Biochemist: The site on this HEAT repeat-containing protein from Myroides guanonis is mostly helical, with greasy isoleucines set among threonines, amides and aspartates. How does a nanobody cover the hydrocarbon while satisfying the polar groups beside it?

The target: MLLRWAIGNTIYITITEDDVEQILHIIQDKENGMSRQMFVAALGKTTSGKAEDVLIKLLDDDEVVVQALEALCRMKSKKSIEKILTLINHPKALVKKEAQKVLKKLS

The starting nanobody: DVQLVESGGGVVQPGGSLRLSCVASGYNFSTYPHGWYRQAPGKEREKVAHIVNDDLTLYADSAKGRFTISRDESKNTVYLQMNSLRPEDTAAYYCRALDSYPGISYWGQGTLVTVSS

In silico complex, binder last:
């Protein structure tokens, strides 16, 4: 599926817990690339433990890592702290700054 | 003025079918996602189905396998085909159009669906 930013914004606004499984399939398809960013952010509005686990794995995906950090922060995910600590020296400045900000908010 | 007018509600026996229609005017139909929501007495309004584009539809767990959202751009109309209806489907059904930037929703007046023997 080719994703567009406008579609992602719609998902962010309208996501419910019932949507999680379908959204997880979309964001795990790497063919969708950076278009997954708003879909990843939208999972932060849910309470799904399965979504939390996938988001933690997505911290290794440079195309969506910033959105995964934001989503985990919104979820108040204490489980993610250990993985986020590995990002505080990330070579990309934006990722490093976002990881540091999120750690402060989660602590 | 944005207007959404629902129709197709009524009284039907359990196991029956209804097709709801929502005729839209006052905006560029093809650029807005659309959804169907419902509200039973004493309950909060809940999402039933949403069509983001022709390739992406989302359904509440209660609707999956029984309801189908679709649209016809030539008629500016959104549909909800409801099959295998149950008494718990009894509610007022509302059409939603979403202007996703800046995040403003437009709602129809609702159409009543009653499922009873």
């Amino acid at each position: 599926m080719l994703l567009r930013w406008a579609i992602g914004n719609t998902i962010y606004i309208t996501i419910t817990e019932d949507d999680v499984e379908q959204i997880l399939h979309i964001i795990q398809d790497k063919e969708n690339g950076m278009s997954r960013q708003m879909f990843v952010a939208a999972l932060g509005k849910t309470t799904s433990g399965k979504a939390e686990d996938v988001l933690i794995k997505l911290l290794d995906d440079d195309e969506v890592v910033v959105q995964a950090l934001e989503a985990l922060c919104r979820m108040k995910s204490k489980k993610s702290i250990e993985k986020i600590l590995t990002l505080i020296n990330h070579p990309k400045a934006l990722v490093k700054k976002e990881a540091q900000k999120v750690l402060k908010k989660l602590s | 003025d944005v207007q959404l007018v629902e129709s197709g509600g009524g009284v039907v026996q359990p196991g029956g079918s209804l097709r709801l229609s929502c005729v839209a005017s006052g905006y560029n139909f093809s650029t807005y996602p659309h959804g169907w929501y419902r509200q039973a007495p004493g309950k909060e309004r809940e999402k039933v189905a949403h069509i983001v584009n022709d390739d992406l539809t989302l359904y509440a767990d209660s609707a999956k396998g029984r309801f189908t959202i679709s649209r016809d751009e030539s008629k500016n109309t959104v549909y909800l085909q409801m099959n295998s209806l149950r008494p718990e489907d009894t509610a007022a059904y509302y059409c939603r159009a979403l202007d996703s930037y800046p995040g403003i929703s437009y709602w129809g007046q609702g159409t009543l669906v009653t499922v009873s023997s």

Structural biologist: Every structure and binding effect I describe is a computed estimate that experiments would have to confirm. Numbering is sequential along each chain, with no antibody scheme. Replaced residues are the binder's, and their contact partners are the target's.

Biochemist: The first round makes L56Y and L58R in CDR2, where L56 rests on target M1 and F39, and L58 on D19 and Q22. True or false: binding stays about equal?

Structural biologist: False; predicted binding is worse. No reliable pose emerges, so I can't assign new contacts or separate the replacements. The starting design remains the current lead.

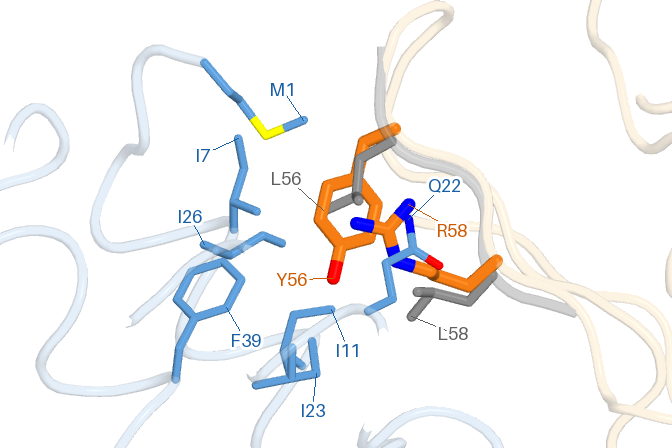
L56Y and L58R overlaid on the earlier pose, with old side chains gray, new ones orange, and target residues including M1, Q22 and F39 blue. Throughout, dashed lines are the polar contacts of just the one model drawn; the description keeps to bonds found in a majority of the models.

Biochemist: Y59 in CDR2 only grazes target D18 and D19. Would Y59A hurt the grip?

Structural biologist: Yes, it should weaken binding, and the pose is uncertain. Such faint contacts don't explain that; perhaps the ring supports the nanobody's own structure.

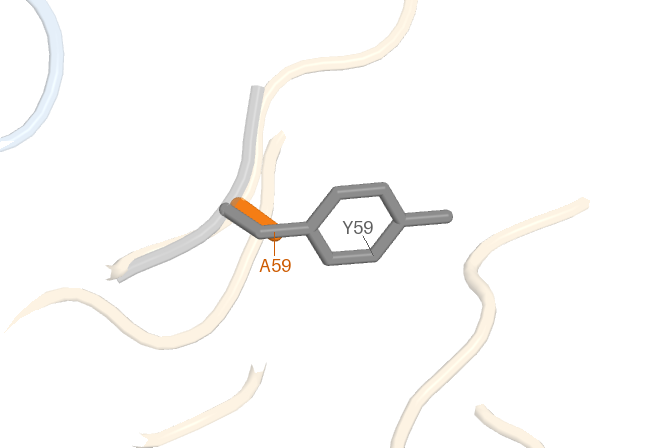
Y59A overlaid on the earlier pose, with no target residue near enough to draw.

Biochemist: L98 in CDR3 lies against target T10 and I13. Does L98P leave affinity intact?

Structural biologist: No, predicted affinity drops, with no dependable pose. Proline offers less reach and constrains the backbone, either of which could disturb that contact.

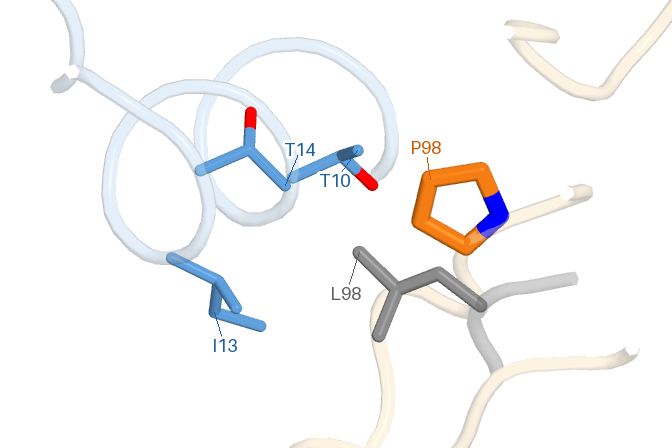
L98P beside target T10, I13 and T14.

Biochemist: Say whether N53W with L98F raises binding. N53 in CDR2 brushes target I7, while L98 covers T10 and I13.

Structural biologist: It doesn't; modelled binding falls. Neither ring can be placed reliably. Added bulk may be the trouble, at either position.

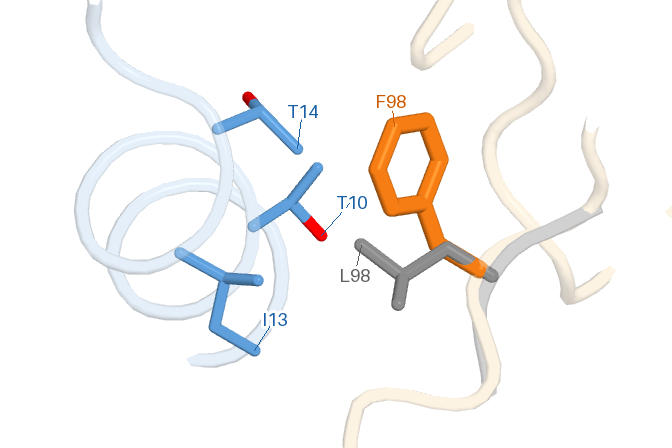
L98F overlaid on the earlier pose, near target T10, I13 and T14.

Biochemist: What do you expect from L58F with L98F? The first leucine meets target D19 and Q22, the second T10 and I13.

Structural biologist: Probably weaker binding, and the pose is unresolved. L98F is common to both of the last two losses, which makes it a suspect without isolating it.

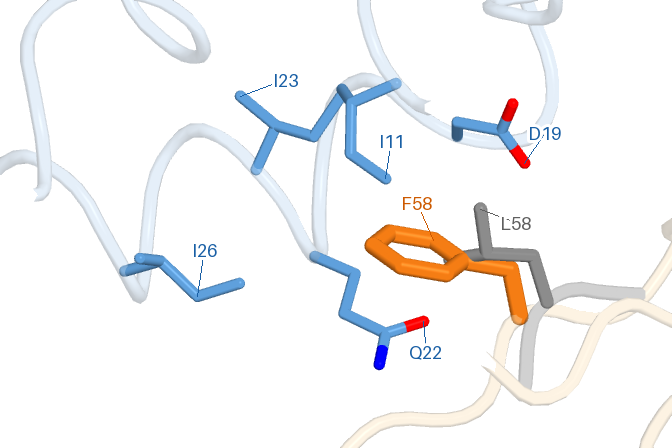
L58F among target I11, D19, Q22, I23 and I26.

Biochemist: Now L58F alone, replacing that leucine on target D19 and Q22. Does it bind less or more avidly?

Structural biologist: Far more avidly, by prediction, and it becomes the current lead. F58 keeps both partners and adds I11 and I23, so the ring probably buries hydrophobic surface that leucine can't reach. That also points to L98F as the liability in the previous round.

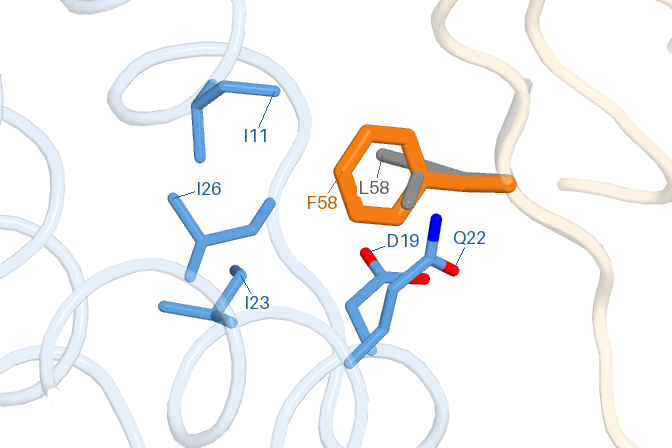
L58F with target I11, D19, Q22, I23 and I26 around it.

Biochemist: On that lead, take L56F with G103I. L56 now contacts only target M1, and G103 in CDR3 skims I13. I claim binding is about equal.

Structural biologist: False; computed binding is far worse. F56 moves onto I7 and I26, and I103 sits against I13, but binder H50 loses target T14. The larger side chains may shift the interface unfavorably.

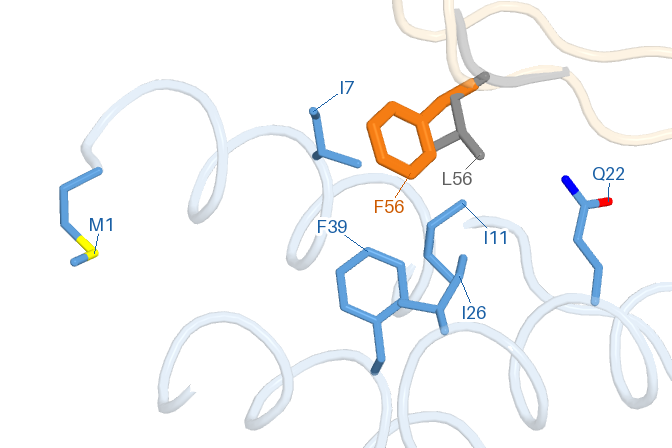
L56F near target M1, I7, I26 and F39.

Biochemist: Would F58L with D99Y hurt? F58 spans target I11, D19, Q22 and I23, while D99 in CDR3 has no steady partner.

Structural biologist: Yes, predicted binding weakens greatly, leaving no trustworthy pose. Giving up the ring could account for that, so the effect of D99Y is unknown.

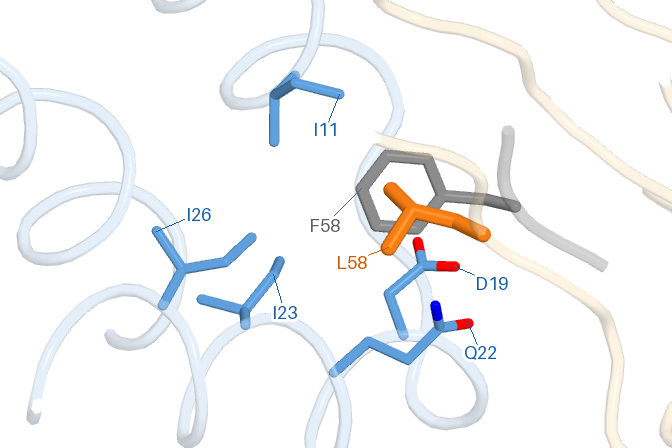
F58L among target I11, D19, Q22 and I23.

Biochemist: Does Y59H, replacing the tyrosine that grazes target D18 and D19, preserve affinity?

Structural biologist: Yes, predicted affinity is about the same, and the replacement isn't kept. H59 brushes D19, and binder L56 loses target M1. Since histidine is tolerated where alanine isn't, a ring may be what matters here.

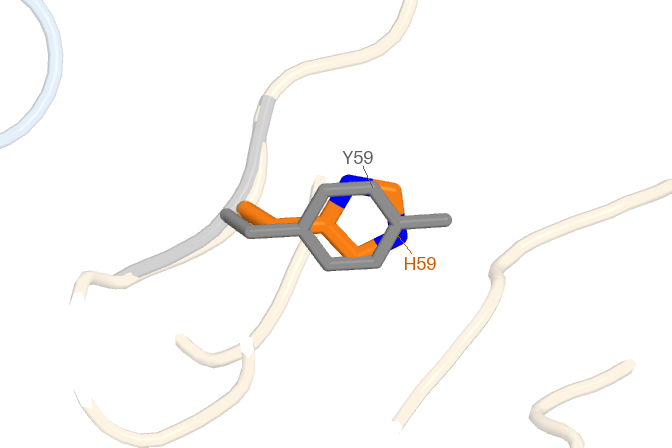
Y59H, with no target residue close enough to show.

Biochemist: P33 in CDR1 rests on target T10, and F58 on its patch around I11 and I23. Say whether P33V with F58L raises binding.

Structural biologist: It doesn't; computed binding falls sharply, and the pose is uncertain. Losing F58 is again a plausible cause, which prevents a separate verdict on valine.

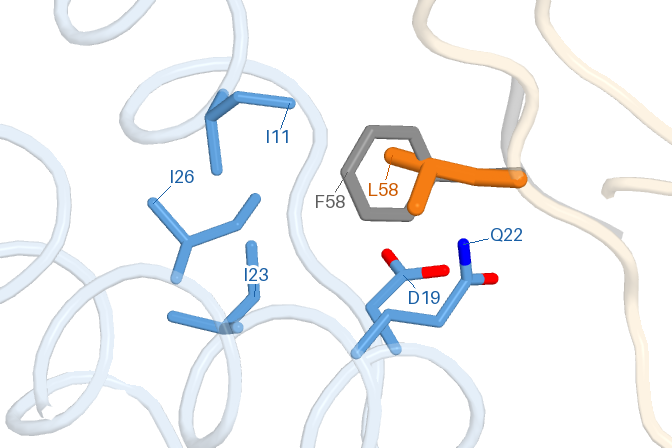
F58L beside target I11, D19, Q22 and I23.

Biochemist: What should D55I with L98Y do? D55 in CDR2 hardly reaches target M1, and L98 lies on T10 and I13.

Structural biologist: Probably weaken binding a great deal; the prediction settles on no clear pose. Tyrosine may share phenylalanine's apparent difficulty at 98, though this pair can't establish that.

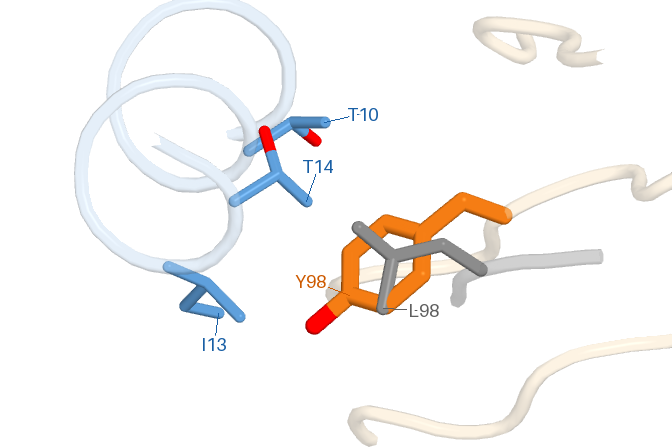
L98Y beside target T10, I13 and T14.

Biochemist: Y101 in CDR3 leans on target W5. Does Y101H bind less or more avidly than the current lead?

Structural biologist: About equally, as modelled, so the lead stands. H101 gives up W5 and just brushes N9, suggesting that the tryptophan contact contributes little overall.

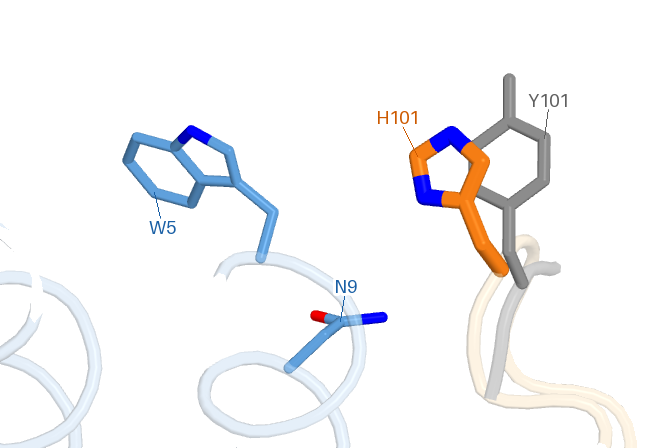
Y101H near target W5 and N9.

Biochemist: Next are H50Y and L56W in CDR2, where H50 contacts target T14 and L56 contacts M1. About equal binding: true or false?

Structural biologist: False; it is predicted to be worse. Y50 covers T10 and T14, and W56 reaches I26 and F39. Those added contacts don't explain the loss, though accommodating larger rings may carry a cost.

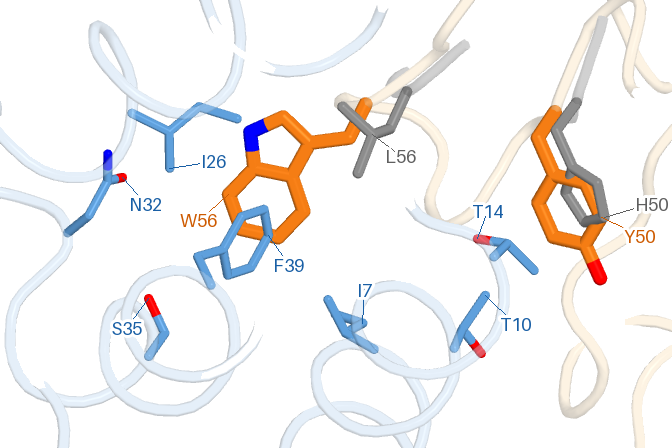
H50Y and L56W with target residues including T10, T14, I26 and F39.

Biochemist: Would L98Y alone, replacing the leucine on target T10 and I13, hurt the grip?

Structural biologist: Yes, severely in the prediction, with no reliable pose. So it does harm without D55I. A rigid phenol may simply be too large against this stretch of helix.

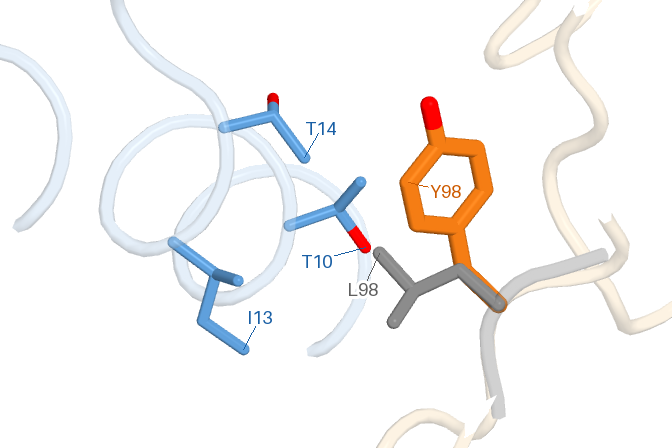
L98Y with target T10, I13 and T14.

Biochemist: Does affinity survive D55M with F58Q? D55 skims target M1, and F58 covers I11, D19, Q22 and I23.

Structural biologist: No, expected affinity drops steeply, and the new contacts can't be assigned. Polar glutamine is probably a poor cover for two isoleucines, although D55M may contribute.

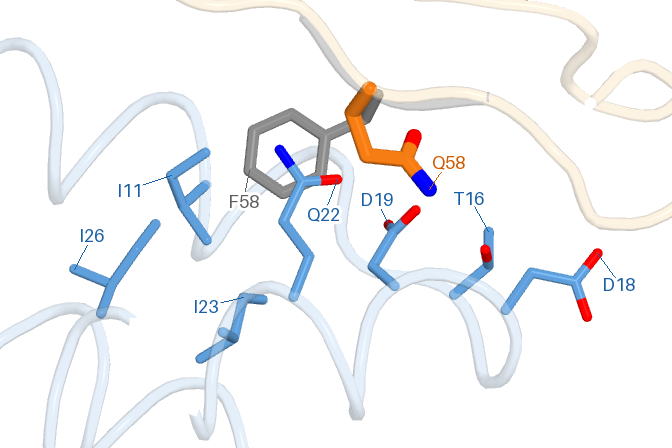
F58Q overlaid on the earlier pose, near target I11, D19, Q22 and I23.

Biochemist: Say whether L56I, at the leucine touching target M1, raises binding.

Structural biologist: It doesn't; predicted binding is far lower, without a settled pose. The M1 contact hardly explains it, since the Y59H variant loses that harmlessly. Isoleucine branches next to the backbone and might distort CDR2.

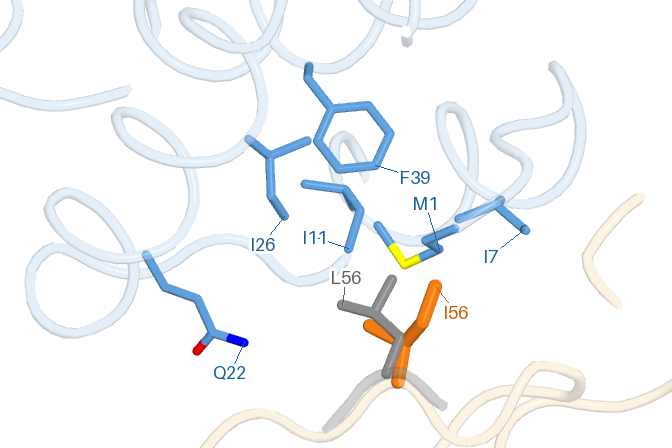
L56I overlaid on the earlier pose, near target M1, I7, I26 and F39.

Biochemist: What would you expect from L98Q, again where leucine meets target T10 and I13?

Structural biologist: Much weaker binding is expected, and the pose is unresolved. Glutamine is near leucine in size, so its polar amide is the likely mismatch with I13 and the methyl group of T10.

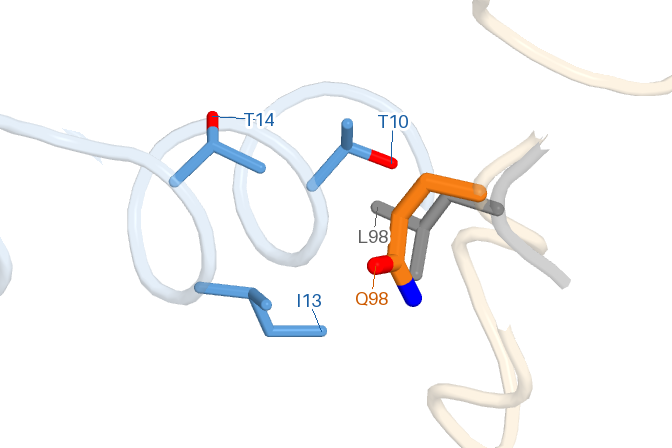
L98Q next to target T10, I13 and T14.

Biochemist: Take H50Q with Y101V, where H50 lies against target T14 and Y101 against W5. Less or more avid?

Structural biologist: Far more avid, by prediction, and this becomes the current lead. Q50 hydrogen-bonds to T14, V101 only grazes N9, and binder L56 loses target M1. A flexible amide satisfying the threonine is a plausible reason, but neither replacement appears alone, so the credit belongs to the pair.

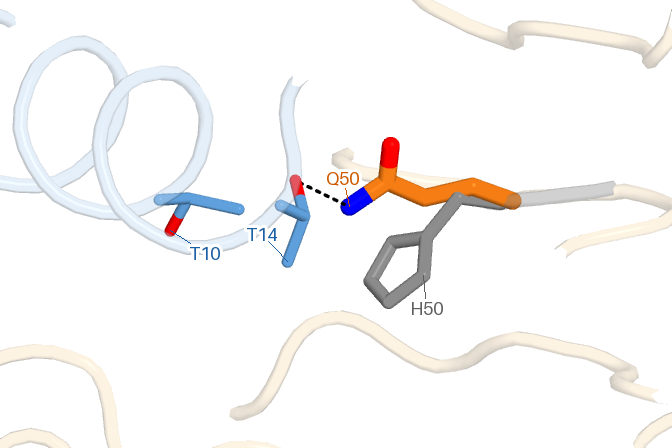
H50Q beside target T10 and T14.

Biochemist: Which design is best overall?

Structural biologist: The one carrying H50Q, L58F and Y101V. It has a confidently modelled interface and is predicted to bind far better than the start.

Its sequence: DVQLVESGGGVVQPGGSLRLSCVASGYNFSTYPHGWYRQAPGKEREKVAQIVNDDLTFYADSAKGRFTISRDESKNTVYLQMNSLRPEDTAAYYCRALDSVPGISYWGQGTLVTVSS

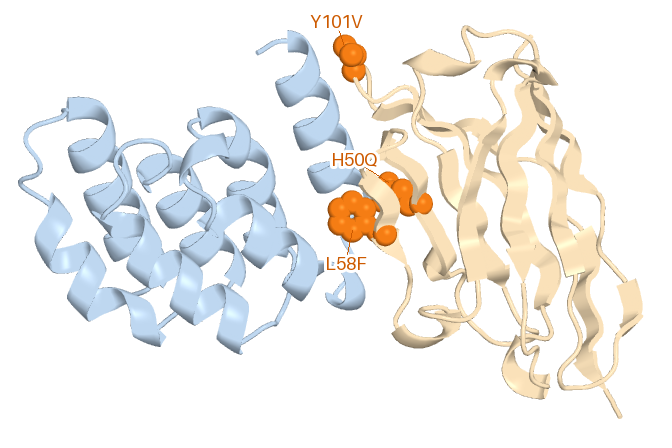
The whole final complex, with the target pale blue, the binder pale orange, and side chains that differ from the start as orange spheres.

Biochemist: What does this target want from a binder?

Structural biologist: The predictions favor phenylalanine at binder position 58, reaching target I11 and I23, and leucine at 98, hydrophobic but modest in size, against T10 and I13. They also favor a hydrogen-bonding glutamine at 50, facing T14, together with valine at 101.

Unchanged residues complete the modelled interface. Binder P33 and V52 cover target T10, with V52 also on I7. Framework K47 forms a salt bridge with target D19 and a hydrogen bond to the backbone of T14. The backbones of binder T57, D61 and S100 hydrogen-bond to target Q22, D18 and N9, respectively.

The predictions argue for keeping leucine at 56 and a ring at 59, and against proline, glutamine or aromatics at 98. Every variant with a large ring at 56 also fares worse, though always alongside another replacement, so extra contact alone is no reason to expect tighter binding.